The target is a DUF6362 domain-containing protein from Pseudomonadota, and the sequence used may cover just one domain of it. The binder is an antibody Fv with a heavy chain (HC) and a light chain (LC), each numbered sequentially.

Target: MTAEDLISRLEAAGATLLALPSHGYSTQLRTMKFDVVHTALEAYGWQSTMVRPAMPSAADISRMDEVFGWLTIIPETKYVLRRILGARALVHPITGRHLFPWRRIATMLGADHKSIQRWHTQGIELVLQGINERR

Starting design: VH: EVQLVESGGGLVQPGRSLRLSCTTSGFTFSKYGISWFRQAPGKGLEWVGFIRRKVLKSTAEYAAFVKGRFTISRDDSRSIAYLQMTSLKPEDTAVYYCSRDSRTDPDDEYWGQGTLVTVSS VL: DILMTQTPLSLSVTPGQPASISCKSSQSLDIIGIDTYLYWYLQKPGQSPQLLIYEVSIRASGVPERFSGSGSGTDFTLKIRRVEAEDVGVYYCMQDTLIPPTFGQGTKVEIK

Predicted complex (target, then binder):
């Protein structure tokens, strides 16, 4: 798996999450692996009822669960990398825009946006290494 | 450095077809949407359409005035986007621009230099 | 389609003086849960358009601090605190909050 493939899967997972009804989140979606994306959604002010994309399939949801589970590969001591990857995964399911451009994440974290981009790359590399080691 | 270069413009008779290319370099093409704009001589800018990035299934959207006549496509392996124009009309005469679509990451939007399409007898 | 109306259509400015360009949309660009995708472009003579401002007020990379954007709802403004000779060209607003993306008519800025 390449970094590009992982980024694409994360964005698909984020779009799947945003397409779900807010009150329809399963108890499985309330696990620790979803914490960073739910925190980012709350900071953004996301309201799923404003735009109604097509309901995700069961297969879409299963892929989302797997991909967000990979974020736990990043150790707790580097939790900020999980936050960055989670926020960048949030892609609007209709418009295709990131809910969090690099500069918005930079403002949230009190860092410059080039640092956010470097940390995103580091987080992607850690997840890739962990995925490859599990094989 | 990010570059986009349009090519394929020229003089063409009404009713004929023309394919424009947007050749890109300096970025990971598959991560970005590509937008097409045009500007008739001495006039303002118009949006023609765009094609979404790979993760969004490379779907395209079009302005109403080109509906059914223009098709946008992309070849991620070659980092090229295409604008296929058919049933060309004199009012399609314009400089055509491609750009790296700001919907992906708005901080640095890049435009090509443009290619002139002239539709005339 | 959202009509974007710019005023003035032409502006002649003494170097070092402020300039202000208004852009008004035919309907509100404020949608809860979606950012306002209001853009400002500058097209210098003989050049491709270049992005100045995105999301109403955020300067694009490399854009001087003398440029600022503001507004909400239907009313948006580009301000140039002190116009310089390099600022001549045609300024366009564009909205991409609602499909299809639409441009204002342009405002030609000249030095005088």
């Amino acid at each position: 798996m390449t970094a590009e493939d992982l980024i694409s899967r994360l964005e698909a997972a984020g779009a799947t999450l945003l397409a779900l009804p807010s009150h329809g989140y399963s108890t499985q979606l309330r696990t620790m692996k979803f914490d960073v994306v739910h925190t980012a959604l709350e900071a953004y002010g996301w309201q799923s009822t404003m735009v109604r994309p097509a309901m995700p399939s069961a297969a879409d949801i299963s892929r989302m669960d797997e991909v967000f589970g990979w974020l736990t590969i990043i150790p707790e001591t580097k939790y900020v990398l999980r936050r960055i990857l989670g926020a960048r995964a949030l892609v609007h399911p209709i418009t295709g825009r990131h809910l969090f451009p690099w500069r918005r994440i930079a403002t949230m974290l009190g860092a410059d946006h080039k640092s956010i981009q470097r940390w995103h790359t580091q987080g992607i590399e850690l997840v890739l290494q962990g995925i490859n080691e599990r094989r | 450095e990010v570059q986009l270069v349009e090519s394929g413009g020229g003089l063409v008779q009404p009713g004929r077809s023309l394919r424009l290319s947007c050749t890109t370099s300096g970025f990971t093409f598959s991560k970005y949407g590509i937008s097409w704009f045009r500007q008739a001589p001495g006039k303002g800018l118009e949006w023609v359409g765009f094609i979404r990035r790979k993760v969004l299934k490379s779907t395209a959207e079009y302005a109403a005035f080109v509906k059914g006549r223009f098709t946008i496509s992309r070849d991620d392996s070659r980092s090229i986007a295409y604008l296929q124009m058919t049933s060309l009309k004199p009012e399609d005469t314009a400089v055509y621009y491609c750009s790296r679509d700001s919907r992906t990451d708005p901080d640095d939007e890049y435009w090509g230099q443009g290619t002139l399409v002239t539709v005339s007898s | 389609d959202i009509l974007m109306t710019q005023t003035p259509l032409s502006l002649s400015v003494t170097p070092g003086q402020p300039a202000s360009i208004s852009c008004k949309s035919s309907q509100s660009l404020d949608i809860i849960g979606i950012d306002t995708y209001l853009y400002w472009y500058l097209q210098k003579p003989g050049q491709s358009p270049q992005l100045l401002i995105y999301e109403v007020s955020i300067r694009a990379s490399g854009v001087p601090e003398r440029f600022s954007g503001s507004g909400s709802g239907t009313d948006f403004t580009l301000k140039i605190r002190r116009v310089e000779a390099e600022d001549v060209g045609v300024y366009y607003c564009m909205q991409d909050t609602l499909i299809p993306p639409t441009f204002g008519q342009g405002t030609k800025v000249e030095i005088k």

The site on the target includes a helical stretch from Glu4 to Ala15, a loop from Val91 to His98, and nearby helical residues such as Asp60, Arg88, Trp102, Arg103 and Arg104. All structures and effects on binding here are computed, and none has been tested experimentally. Each design is built on and compared with the baseline, the best design so far.

Is predicted binding worse or better with HC Lys31Leu, LC Ile58Phe and LC Thr97Val?

Result: Much better, and this becomes the baseline. In CDR-H1, Lys31 only grazes target Glu4, whereas Leu31 packs against target Ile7, a natural hydrophobic partner. LC Phe58 in CDR-L2 loses isoleucine's faint contact with target Arg103, and LC position 97 in CDR-L3 has no lasting contact either way. Leucine offers the likeliest explanation, but the three changes are not separated.

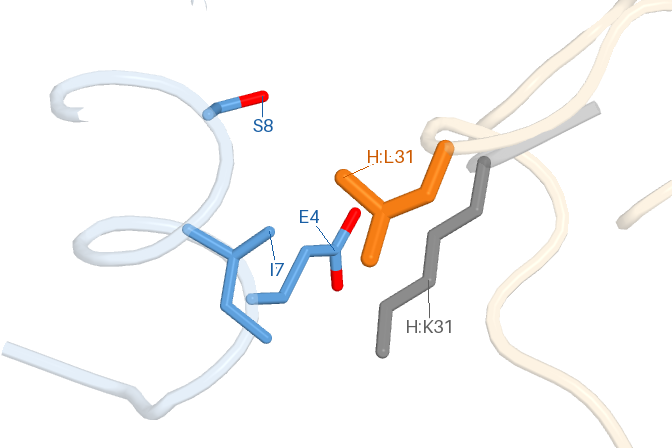
HC Lys31Leu beside target Glu4, Ile7 and Ser8, with the old side chain gray, the new one orange and target residues blue. Throughout, dashed lines are the polar contacts of just the one model drawn; only those that persist from model to model count as bonds in the text.

If HC Asp105Met is introduced in CDR-H3, does predicted binding go down?

Result: Yes, it drops sharply. Asp105 forms a salt bridge with target Arg88 and a hydrogen bond with target Trp102. Methionine cannot replace that carboxylate chemistry, which may be why no reliable pose emerges.

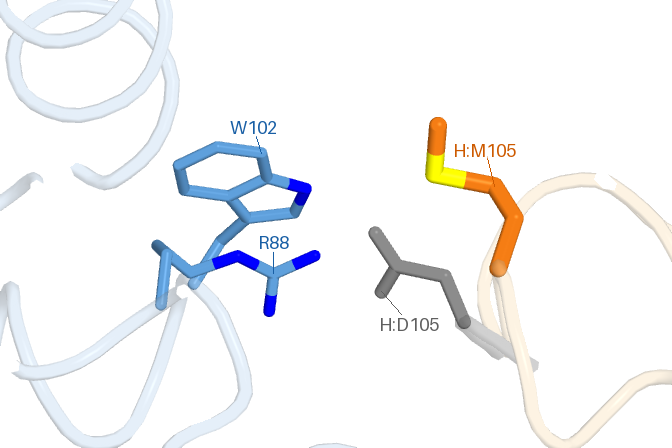
HC Asp105Met with target Arg88 and Trp102.

Do HC Asp107Arg and LC Tyr37Trp together raise, lower or preserve predicted binding?

Result: They lower it greatly. In CDR-H3, Asp107 packs against target Trp102 and Arg103 and pairs with the latter's charge. Arg107 instead packs against and hydrogen-bonds to target His113. The pose shifts, breaking the HC Leu31 contact with target Ile7 and the HC Asp105 bridge to target Arg88. In CDR-L1, Trp37 rests on target Arg97 as tyrosine does, so charge reversal beside an arginine is the more plausible cause.

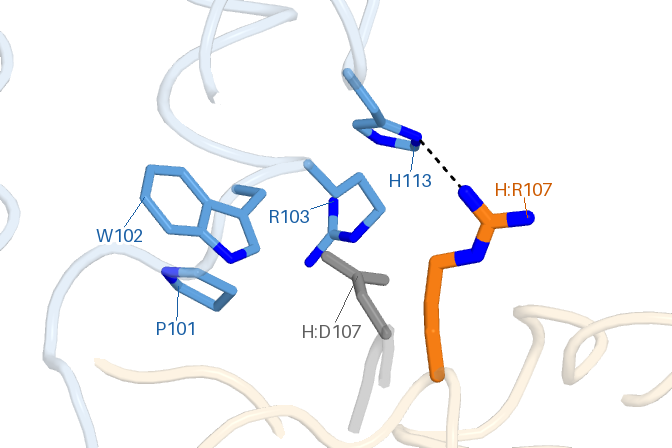
HC Asp107Arg with target Pro101, Trp102, Arg103 and His113.

Do HC Leu31Tyr and LC Gly33Leu improve predicted binding?

Result: No, it is far worse. Tyr31 keeps the contact with target Ile7, and adds packing and a hydrogen bond to the backbone of target Glu4. LC Leu33 brushes target Gln47 and Arg104, where glycine has no stable contact. The pose shifts, and the contacts do not explain the loss. Either the added hydroxyl or the loss of a flexible CDR-L1 glycine could contribute.

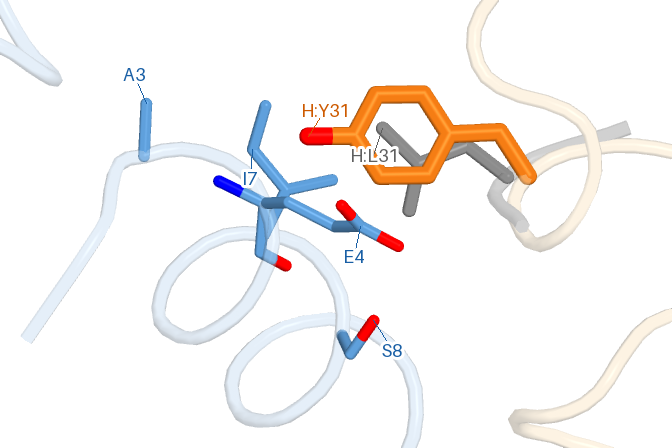
HC Leu31Tyr with target Ala3, Glu4, Ile7 and Ser8.

Is predicted binding worse or better with HC Leu31Arg alone?

Result: Worse. Arginine still touches target Ile7 and gains salt bridges with target Glu4 and Glu11. However, the pose shifts, and although other contacts form, HC Ser30 loses its hydrogen bond to Glu4 and HC Asp107 its packing on target Arg103. Exposed salt bridges may not repay the cost of placing a long, charged side chain against Ile7.

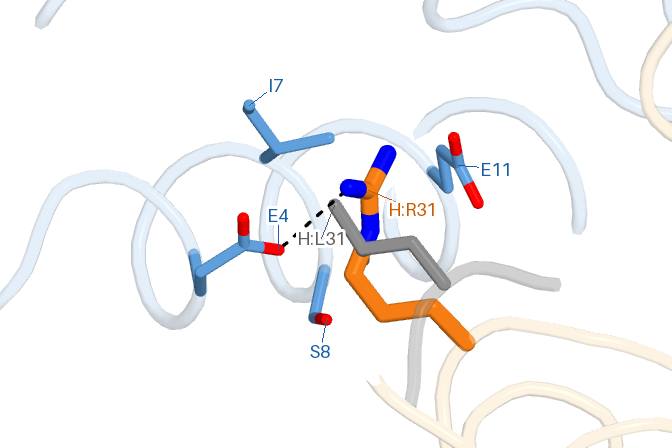
HC Leu31Arg with target Glu4, Ile7, Ser8 and Glu11.

If HC Asp105Phe is introduced, does predicted binding go down?

Result: Yes, steeply, and no dependable pose is found. Like methionine, phenylalanine cannot supply aspartate's polar bonds to target Arg88 and Trp102. Bulky hydrophobic groups seem a poor substitute here.

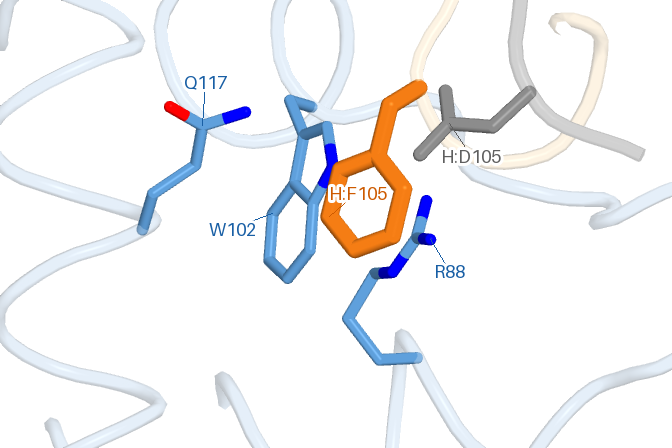
HC Asp105Phe laid onto the baseline pose, with target Arg88, Trp102 and Gln117.

Does LC Ser61Gln, by CDR-L2, raise, lower or preserve predicted binding?

Result: It roughly preserves it, and the baseline stays. Serine skims target Arg103 and His113, while glutamine skims target Lys114. Trading one marginal polar contact for another apparently matters little.

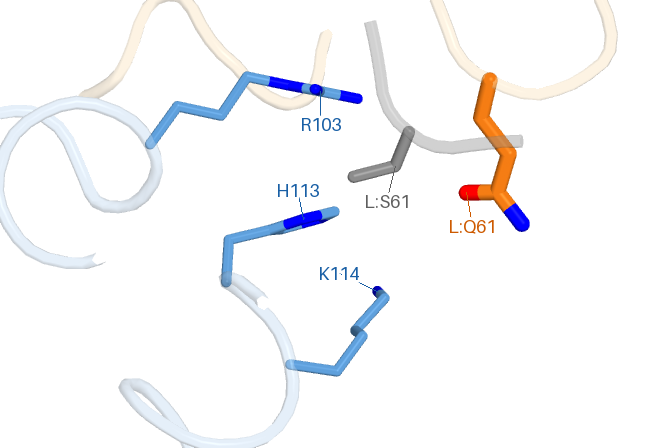
LC Ser61Gln with target Arg103, His113 and Lys114.

Do HC Leu56Asn, HC Thr104Asn and LC Ala60Val improve predicted binding?

Result: No, it is much worse, with no trustworthy pose. In the baseline, Leu56 in CDR-H2 packs against target Gly96, while Thr104 and Ala60 only graze target His98 and Arg103, respectively. Making the leucine polar may remove useful packing, though the other changes could share responsibility.

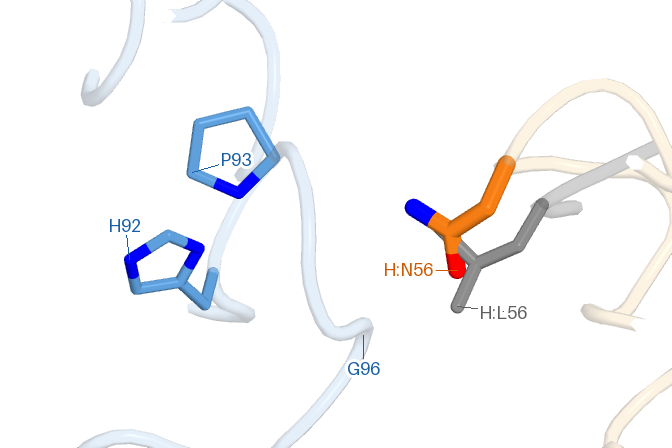
HC Leu56Asn with target His92, Pro93 and Gly96.

Is predicted binding worse or better with HC Ser30Asn, HC Arg53Asn and HC Val55Tyr?

Result: Far worse, and the binder cannot be placed with confidence. In the baseline, Ser30 hydrogen-bonds to target Glu4. In CDR-H2, Arg53 forms a salt bridge with target Glu11 and a hydrogen bond to the target Gly96 backbone, and Val55 sits against target Ala12. Tyrosine may crowd the helix, but no single change can be blamed.

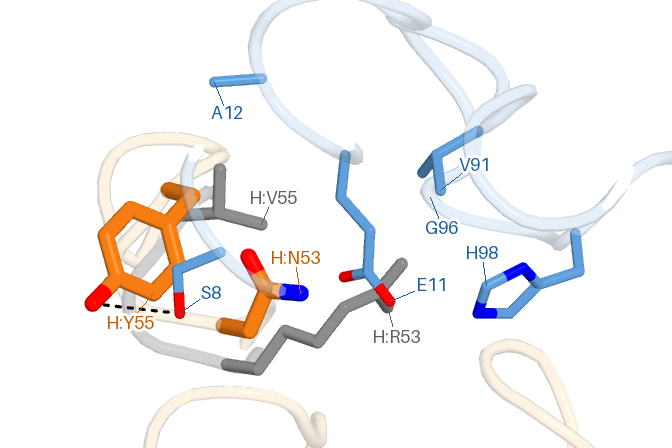
HC Val55Tyr and Arg53Asn with target Ser8, Glu11, Ala12, Val91, Gly96 and His98.

If HC Leu56Asn and HC Arg103Trp are introduced, does predicted binding go down?

Result: Yes, heavily, again without a reliable pose. The changes remove the leucine lying on target Gly96 and the CDR-H3 arginine that packs against target Arg97 despite their like charges. Leu56Asn has now appeared in two large losses, although never alone.

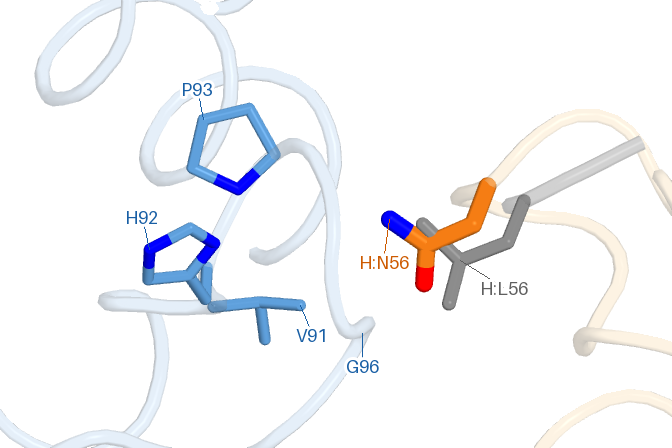
HC Leu56Asn with target Val91, His92, Pro93 and Gly96.

Do HC Glu109Asp and LC Ile34Gly raise, lower or preserve predicted binding?

Result: They raise it, and both enter the baseline. Neither position, in CDR-H3 and CDR-L1 respectively, holds a steady target contact before or after. Contacts therefore do not explain the gain, which might come from altered loop shape or flexibility.

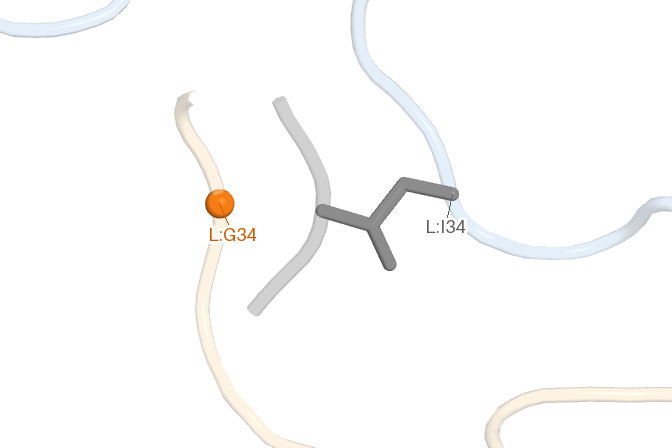
LC Ile34Gly, with the old binder laid onto the new pose and no target residue near enough to draw.

Do HC Arg53Ser and LC Tyr37Trp improve predicted binding?

Result: No, it stays about the same, and neither is kept. Serine gives up arginine's contacts with target Glu11 and Gly96, while Trp37 maintains packing on target Arg97. HC Asp107 loses its bridge to target Arg103, and HC Arg103 its packing on Arg97. New backbone hydrogen bonds, from HC Arg103 and Thr104 to target Arg97 and His98, may compensate. The result also supports Asp107Arg as the cause of the earlier loss involving Trp37.

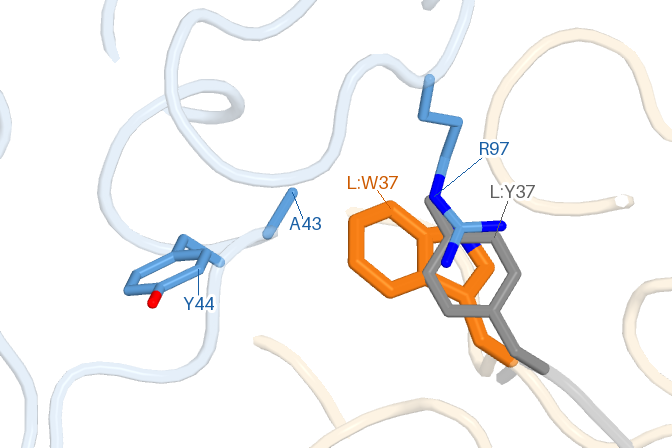
LC Tyr37Trp with target Ala43, Tyr44 and Arg97.

Is predicted binding worse or better with HC Arg103Phe and HC Asp105His?

Result: Much worse, with no convincing pose. In this baseline, HC Arg103 packs against target Arg97 and Asp105 hydrogen-bonds to target Trp102. Two rings may fit this part of CDR-H3 poorly, but their separate effects are unknown.

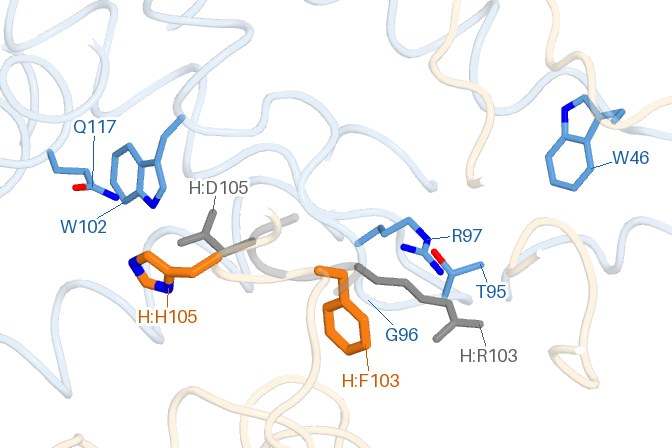
HC Arg103Phe and Asp105His with target Trp46, Thr95, Gly96, Arg97, Trp102 and Gln117.

If HC Val55Ala is introduced, does predicted binding go down?

Result: No, it goes up, and this becomes the baseline. Valine packs against target Glu11 and Ala12, and alanine touches Ser8 as well, suggesting that a smaller side chain lets the helix settle closer. The pose shifts, creating salt bridges from HC Lys57 to target Asp60 and from LC Glu55 to target Arg103. HC Asp105 and Asp107 lose their hydrogen bonds to target Trp102.

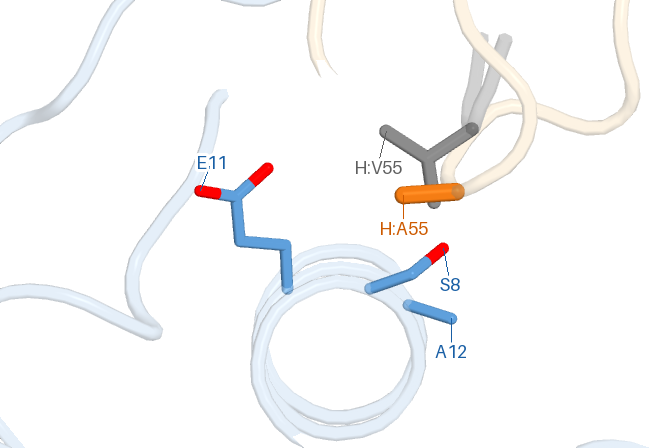
HC Val55Ala with target Ser8, Glu11 and Ala12.

Does HC Leu31Phe raise, lower or preserve predicted binding?

Result: It roughly preserves it, so leucine stays. Phenylalanine keeps the packing on target Glu4 and Ile7 but not Ser8, and LC Glu55 and Phe58 lose contact with target Arg103. A nonpolar ring seems acceptable here, without offering an advantage.

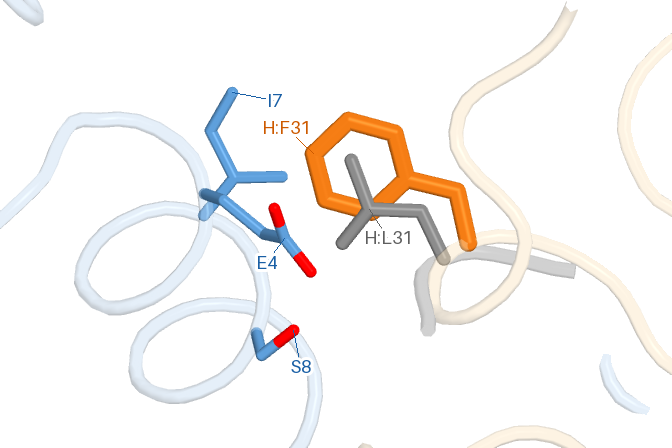
HC Leu31Phe with target Glu4, Ile7 and Ser8.

The best design overall carries HC Lys31Leu, Val55Ala and Glu109Asp with LC Ile34Gly, Ile58Phe and Thr97Val. Its modelled interface is confident, and it is predicted to bind far better than the starting design.

Final design: VH: EVQLVESGGGLVQPGRSLRLSCTTSGFTFSLYGISWFRQAPGKGLEWVGFIRRKALKSTAEYAAFVKGRFTISRDDSRSIAYLQMTSLKPEDTAVYYCSRDSRTDPDDDYWGQGTLVTVSS VL: DILMTQTPLSLSVTPGQPASISCKSSQSLDIIGGDTYLYWYLQKPGQSPQLLIYEVSFRASGVPERFSGSGSGTDFTLKIRRVEAEDVGVYYCMQDVLIPPTFGQGTKVEIK

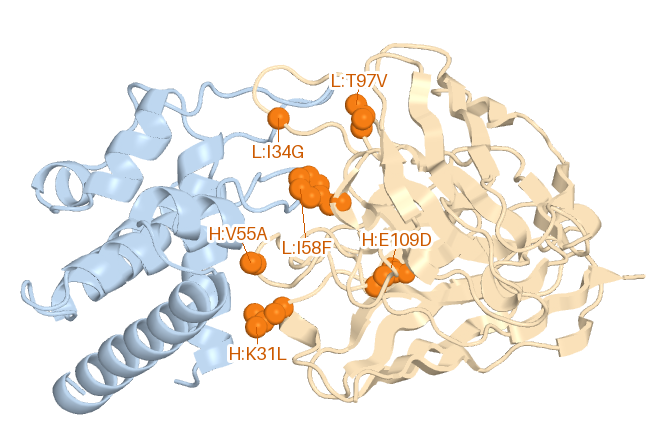
The whole final complex, with the target pale blue, the binder pale orange and side chains that differ from the start as orange spheres.

Along the target's first helix, the predictions favor a nonpolar leucine or phenylalanine at HC 31 against Ile7, and a small alanine at HC 55 against Ser8, Glu11 and Ala12. HC Arg53 pairs with target Glu11, although its loss can apparently be offset.

At the target's loop, the favored design sets hydrophobic HC Leu56 against Val91 and Pro93. It surrounds target Arg97 with HC Arg103, aromatic LC Tyr37, hydrogen-bonding LC Tyr39 and acidic LC Asp96. These tyrosine 39 and aspartate 96 contacts are modelled but never probed by a change. Nearby, LC Glu55 and Phe58 meet target Arg103, and HC Lys57 meets target Asp60.

The predictions also favor keeping the aspartates at HC 105 and 107, even though neither is among the final pose's main contacts. They argue against large hydrophobic residues at HC 105 and arginine at HC 31. With less certainty, because these changes come only in combinations, they also discourage arginine at HC 107, asparagine at HC 56, tyrosine at HC 31 or 55, and aromatic rings at HC 103.